Interviewer: The target is a cyclic nucleotide-binding domain-containing protein from Sphingomonadaceae: MIERLRTLPGFEALDVEVLERIVARAPLRTVAPGQLVLAAGSVAEALFACIEGGLAEADGSALPPVYDAPGLLFGLAAPRDCLGAPAGATLLAIAKPHVFTIAREYPEFVVSLMHRNGTPR

The starting nanobody is: QVQLVESGGGLVQPGGSLRLSCAASGFTSSNALMIWVRQAPGKGPEWIAYILEEVPGHRDDSTKGRFTISRDNAKNTLYLQMTSLKPEDTALYYCARLDFDNGPTIYRGPGTQVTVSS

Designer: All structures and outcomes here are computed predictions, judged at the interface rather than measured.

Interviewer: Numbering sequentially along each chain, what does the binder substitution I106W do?

Designer: Ile106, in CDR3, rests against the target's Leu73 and Phe74. The variant is inferior by the score to its parent, the best design so far. Tryptophan only grazes those residues, so its broad ring probably fits less snugly.

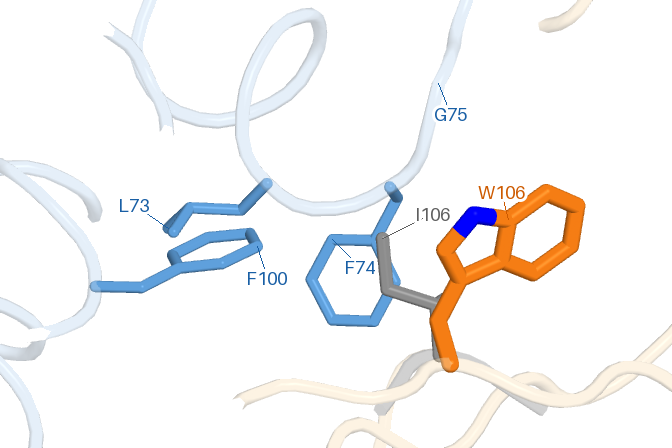
I106W, with the old side chain gray, the new one orange, and target Leu73, Phe74 and Phe100 blue. Here and below, any dashes link polar atoms that lie close in one sampled model; the text counts only contacts that most of the models share.

Interviewer: What about I35R with F100M?

Designer: Ile35 in CDR1 touches target Phe74, while the binder's Phe100 in CDR3 meets target Ala103, Pro107 and Val110. This pair is far inferior to the parent. No reliable pose emerges; burying arginine's charge is a plausible cause, though neither substitution is isolated.

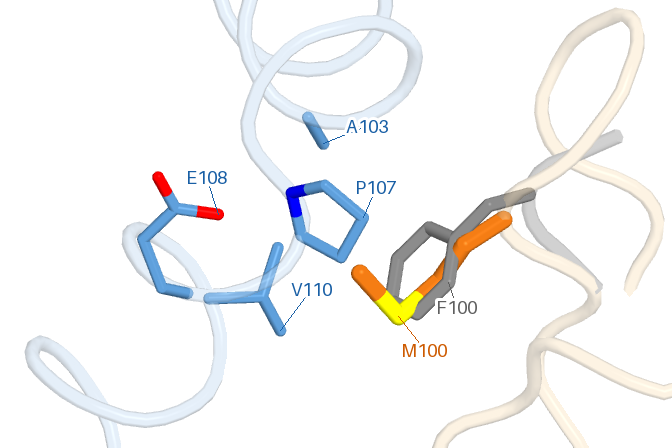
F100M near target Ala103, Pro107 and Val110, with the variant laid onto the parent's pose.

Interviewer: And Y50N with L52V, in CDR2?

Designer: Tyr50 lies against target Met114 and His115, hydrogen-bonding to the latter's backbone, and Leu52 touches target Val111. By the score, the result is inferior. Its placement is uncertain, but shortening both side chains may sacrifice packing.

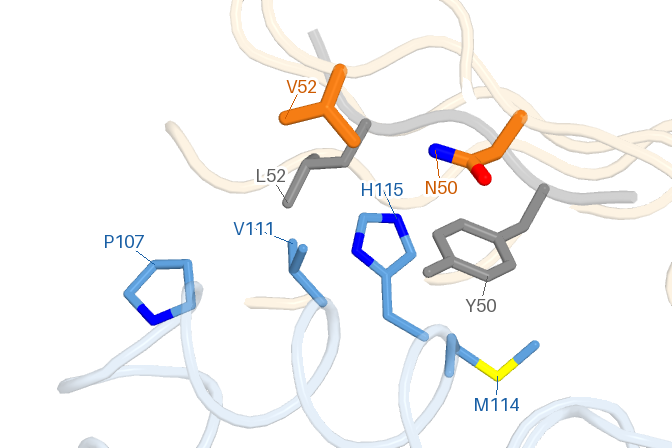
Y50N and L52V beside target Val111, Met114 and His115.

Interviewer: How do E54G and I106Y fare?

Designer: Glu54 in CDR2 has no steady partner, and Ile106 sits on target Leu73 and Phe74. The variant is about level with the parent, which stays. Tyrosine keeps only the Phe74 contact, while binder Tyr50 gains a possibly compensating hydrogen bond to the backbone of target Val111.

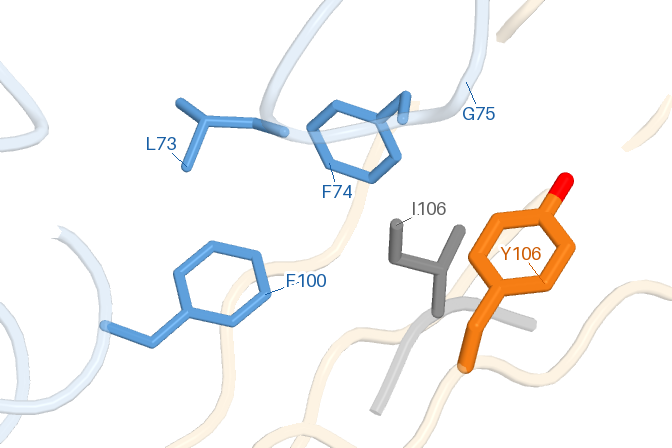
I106Y beside target Leu73 and Phe74.

Interviewer: What happens with I35T and L52I?

Designer: Ile35 contacts target Phe74, and Leu52 target Val111. The score is essentially unchanged, so neither is kept. Threonine still reaches Phe74, while isoleucine merely brushes target Pro107. New framework contacts, including binder Val37 against Phe74, may offset lost packing.

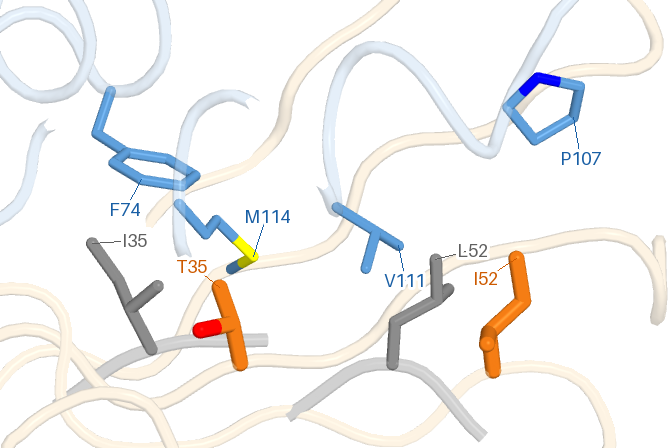
I35T and L52I with target Phe74, Pro107 and Val111.

Interviewer: And L33R with P104I?

Designer: Leu33 in CDR1 leans on target Phe74, and Pro104 in CDR3 on target Phe100. This round is inferior by the score. Ile104 keeps that contact and adds target Ala103, but Arg33 finds no steady partner, perhaps because charge suits this nonpolar patch poorly.

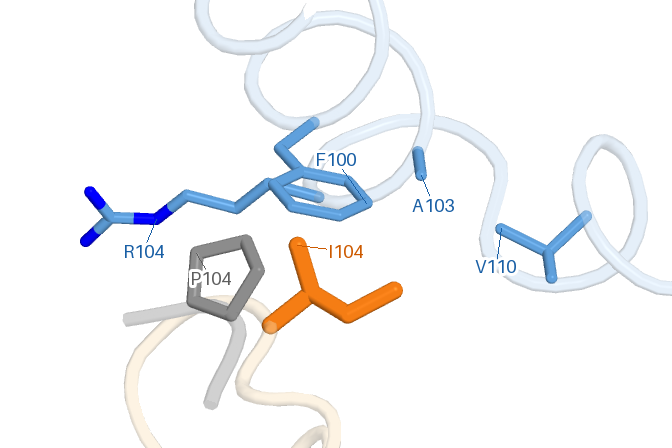
P104I beside target Phe100 and Ala103.

Interviewer: What does T105Y do?

Designer: Thr105 in CDR3 makes no lasting target contact. The variant is superior by the score and becomes the parent. Tyrosine reaches target Lys96, Pro97 and Phe100, and the pose shifts, bringing binder Leu33 and Ile35 against target Met114. The ring seems to cover surface that threonine cannot reach.

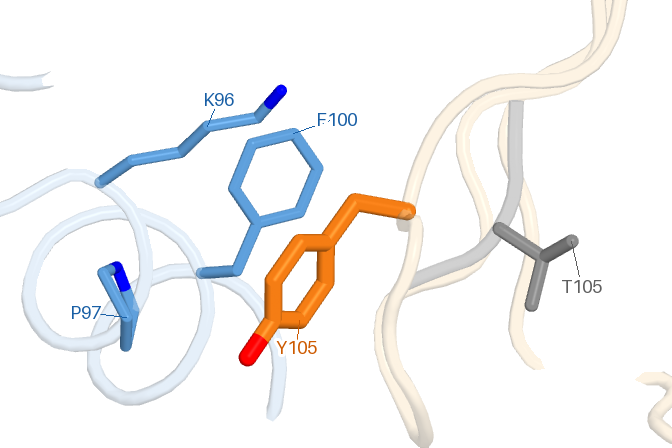
T105Y with target Lys96, Pro97 and Phe100.

Interviewer: How about I35M and L52F?

Designer: Ile35 now touches target Phe74 and Met114, and Leu52 target Pro107. The pair proves inferior. Both replacements keep those partners, and Phe52 adds target Val111, but binder Leu33 loses target Met114 and binder Phe100 loses target Val110. Accommodating them may disturb neighbouring packing.

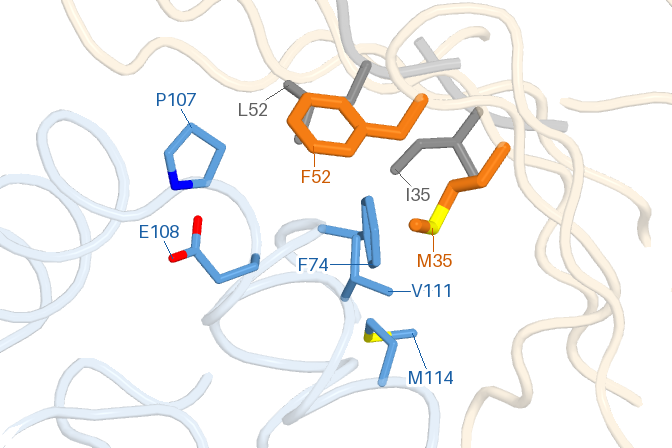
I35M and L52F among target Phe74, Pro107, Val111 and Met114.

Interviewer: What comes of Y50G with P104D?

Designer: Tyr50 covers target Val111, Met114 and His115, while Pro104 skims target Lys96. By the score, this is far inferior. The pose moves and Asp104 meets target Phe100, but Gly50 holds nothing. Losing the ring is a likely cost, though aspartate may contribute.

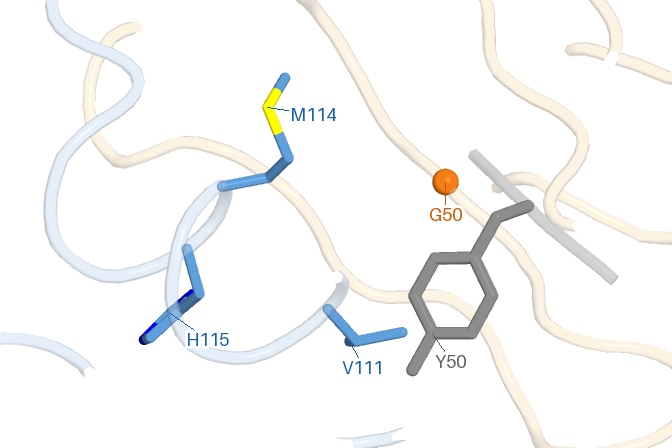
Y50G beside target Val111, Met114 and His115.

Interviewer: And Y105T with I106K?

Designer: Tyr105 lies on target Lys96, Pro97 and Phe100, and Ile106 on target Leu73 and Phe74. The combination is inferior to the parent. In a shifted pose, threonine loses tyrosine's contacts, and lysine keeps Phe74 but approaches Lys96. Lost packing and charge repulsion could both matter.

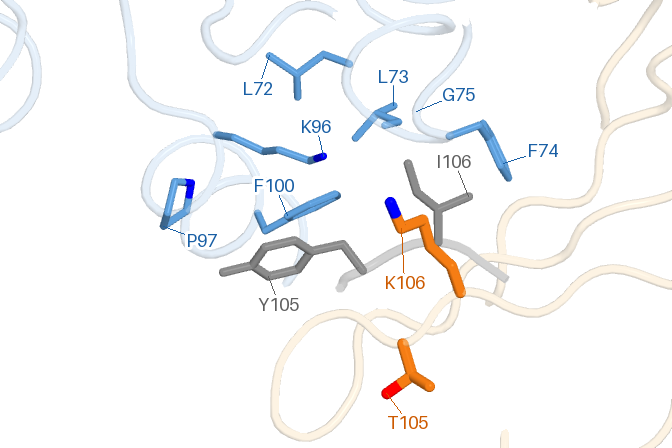
Y105T and I106K with target Leu73, Phe74, Lys96, Pro97 and Phe100.

Interviewer: What about N31Y and I35Y, in CDR1?

Designer: Asn31 grazes target Arg104, and Ile35 contacts target Phe74 and Met114. They come out inferior by the score. Tyr35 retains both partners, and Tyr31 lies against Arg104 and hydrogen-bonds to its backbone. However, binder Tyr105 loses target Lys96 and Phe100, which may outweigh the gain.

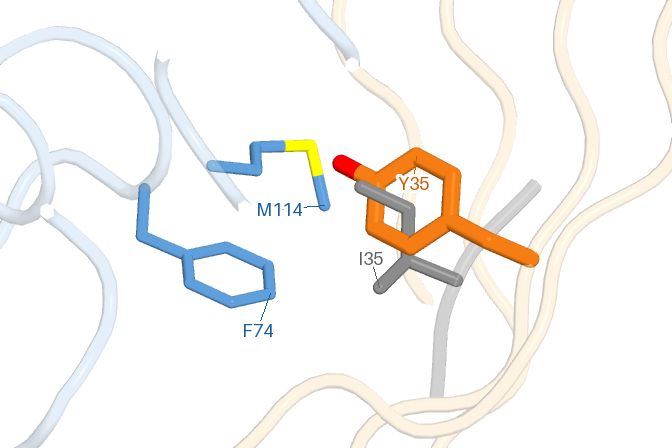
I35Y beside target Phe74 and Met114.

Interviewer: How does Y50N do with R59Y?

Designer: Tyr50 spans target Val111, Met114 and His115, and Arg59 in CDR2 hydrogen-bonds to the backbone of target Gly118. The variant is far inferior, with no dependable pose to inspect. Every round replacing Tyr50 has suffered, suggesting that its ring matters, although each includes another substitution.

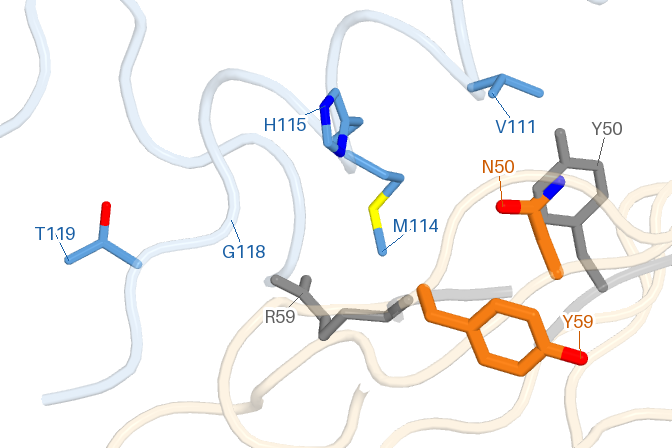
Y50N and R59Y near target Val111, Met114, His115 and Gly118.

Interviewer: And L33T alone?

Designer: Leu33 touches target Met114. Threonine is inferior by the score. It makes no stable contact, and binder Phe100 loses target Pro107. The smaller, more polar side chain probably falls short of the helix.

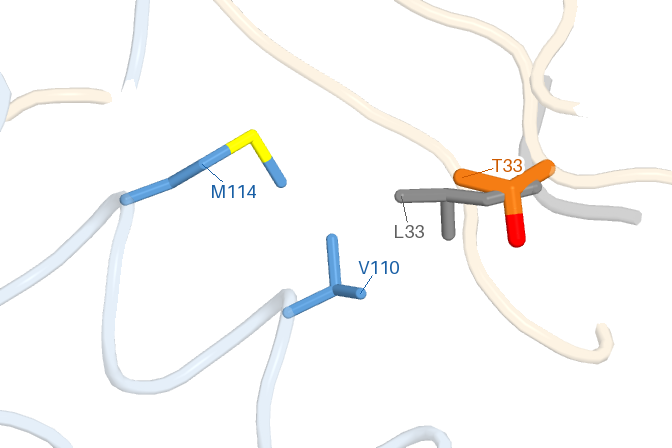
L33T near target Val110 and Met114.

Interviewer: What of L33Y with F100W?

Designer: Leu33 meets target Met114, and binder Phe100 spreads across target Phe100, Ala103, Arg104, Pro107 and Val110. The outcome is inferior to the parent. Tyr33 touches Pro107 instead, and Trp100 retains only Ala103 and Arg104, so the larger rings may fit awkwardly.

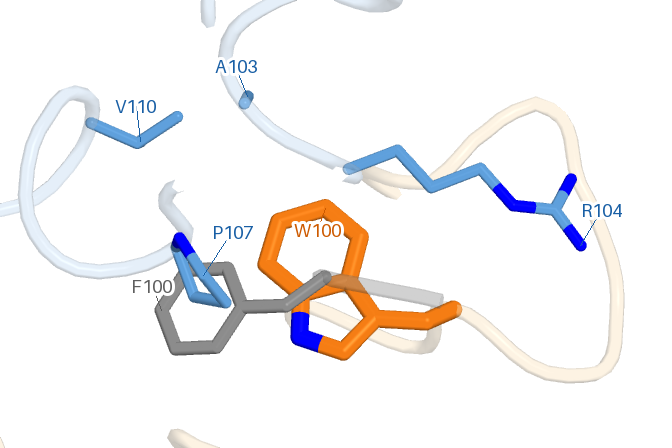
F100W near target Ala103, Arg104, Pro107 and Val110, with the old binder laid onto the new pose.

Interviewer: What of I35L with F100G?

Designer: Ile35 touches target Phe74 and Met114, and binder Phe100 covers that same helical stretch. This pair is superior by the score, and both carry forward. Leu35 keeps Phe74, while Gly100 hardly reaches target Arg104, so local contacts don't explain the gain. Possibly the binder settles better: its framework Gln39 and Gly42 gain hydrogen bonds to target Ala77 and Arg80, respectively.

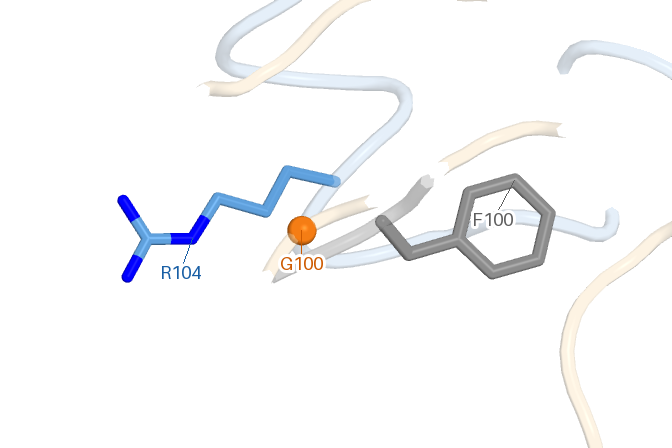
F100G near target Arg104, with the old binder laid onto the new pose.

Interviewer: How do R59Q and I106W compare?

Designer: Arg59 lightly touches target Gly118, Thr119 and Pro120, while Ile106 nestles against target Leu73, Phe74 and Phe100. By the score, they are far inferior to the new parent. Gln59 has no steady partner, and Trp106 keeps isoleucine's. Binder Trp47 and Leu98 lose some packing, but the contacts don't clearly explain so large a drop.

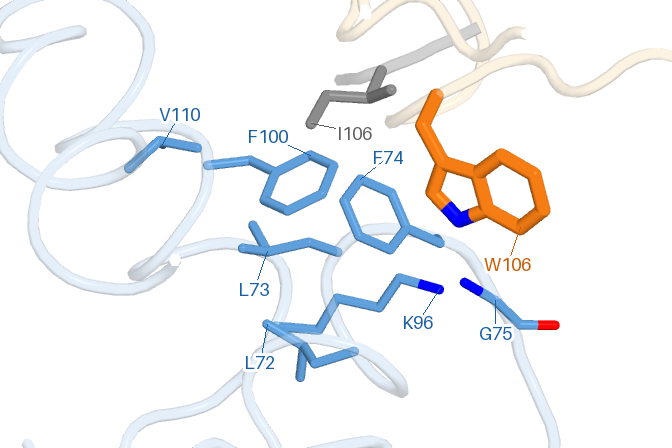
I106W among target Leu73, Phe74 and Phe100.

Interviewer: And L35W with G100L?

Designer: Leu35 rests on target Phe74, and Gly100 skims target Arg104. The variant is superior and becomes the parent. Trp35 bridges target Phe74 and Val110, Leu100 still only brushes Arg104, and binder Arg59 gains a hydrogen bond to target Thr119. Tryptophan's wider nonpolar reach may help, but the substitutions cannot be credited separately.

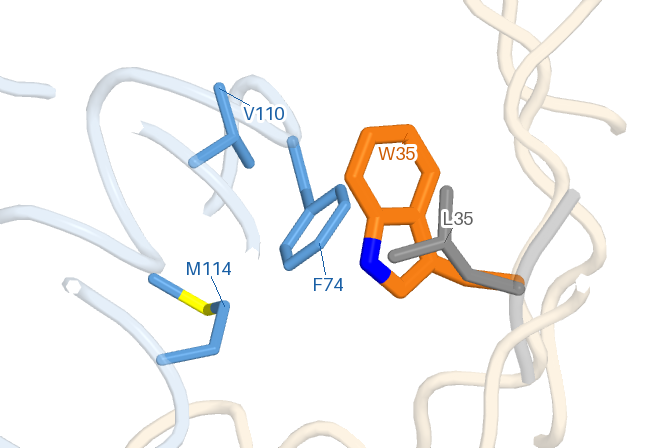
L35W with target Phe74, Val110 and Met114.

Interviewer: What happens with L52F and I106R?

Designer: Leu52 contacts target Pro107, and Ile106 target Leu73, Phe74 and Phe100. The result is far inferior by the score. No trustworthy pose is predicted. Arginine may suit that nonpolar patch badly, and phenylalanine may add crowding.

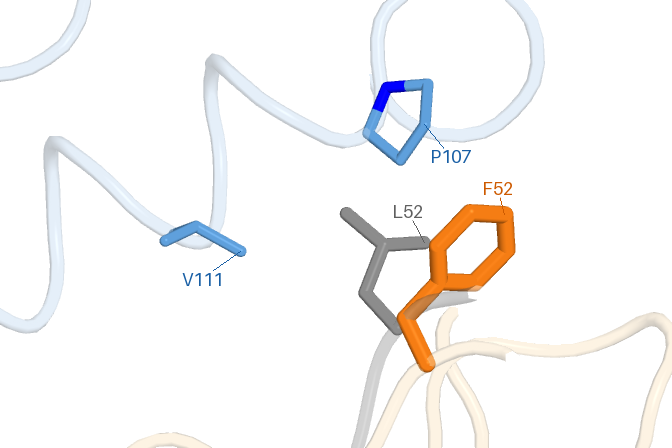
L52F near target Pro107 and Val111, with the variant laid onto the parent's pose.

Interviewer: Which design is best overall?

Designer: The one carrying I35W, F100L and T105Y relative to the start. It is far superior to the start by the score, and its interface is confidently predicted: QVQLVESGGGLVQPGGSLRLSCAASGFTSSNALMWWVRQAPGKGPEWIAYILEEVPGHRDDSTKGRFTISRDNAKNTLYLQMTSLKPEDTALYYCARLDLDNGPYIYRGPGTQVTVSS

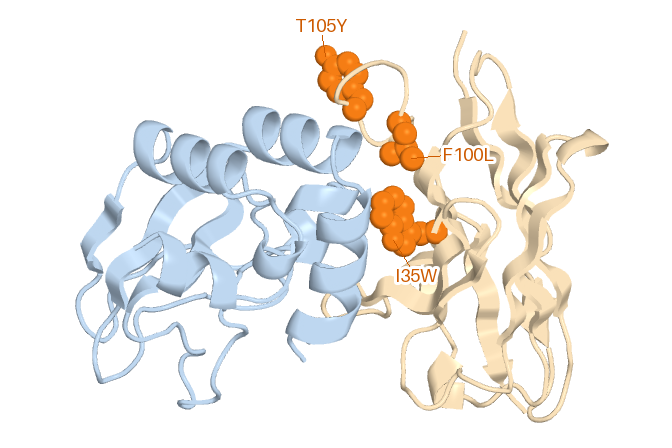
The final complex, with the target pale blue, the binder pale orange, and side chains differing from the start as orange spheres.

Interviewer: What does this target want from a binder?

Designer: The predictions favor nonpolar cover over the target's helices. Binder Trp35, Val37, Ala96 and Ile106 gather around target Phe74, while binder Leu33, Trp47, Tyr50 and Leu52 line the target helix from Pro107 to His115. Binder Gln39, Gly42 and Arg59 add hydrogen bonds to the target's loops.

On the binder, they favor leucine at 33, tyrosine at 50 and isoleucine at 106. Position 35 accepts several uncharged side chains and does best as tryptophan alongside Leu100, so position 100 needs no ring. Tyrosine at 105 helps when introduced, though it is not among the final design's main contacts.

They disfavor threonine at 33 and tryptophan at 106. On the less certain evidence of paired substitutions, they also argue against shrinking Tyr50, putting phenylalanine at 52, or placing positive charge at 33, 35 or 106.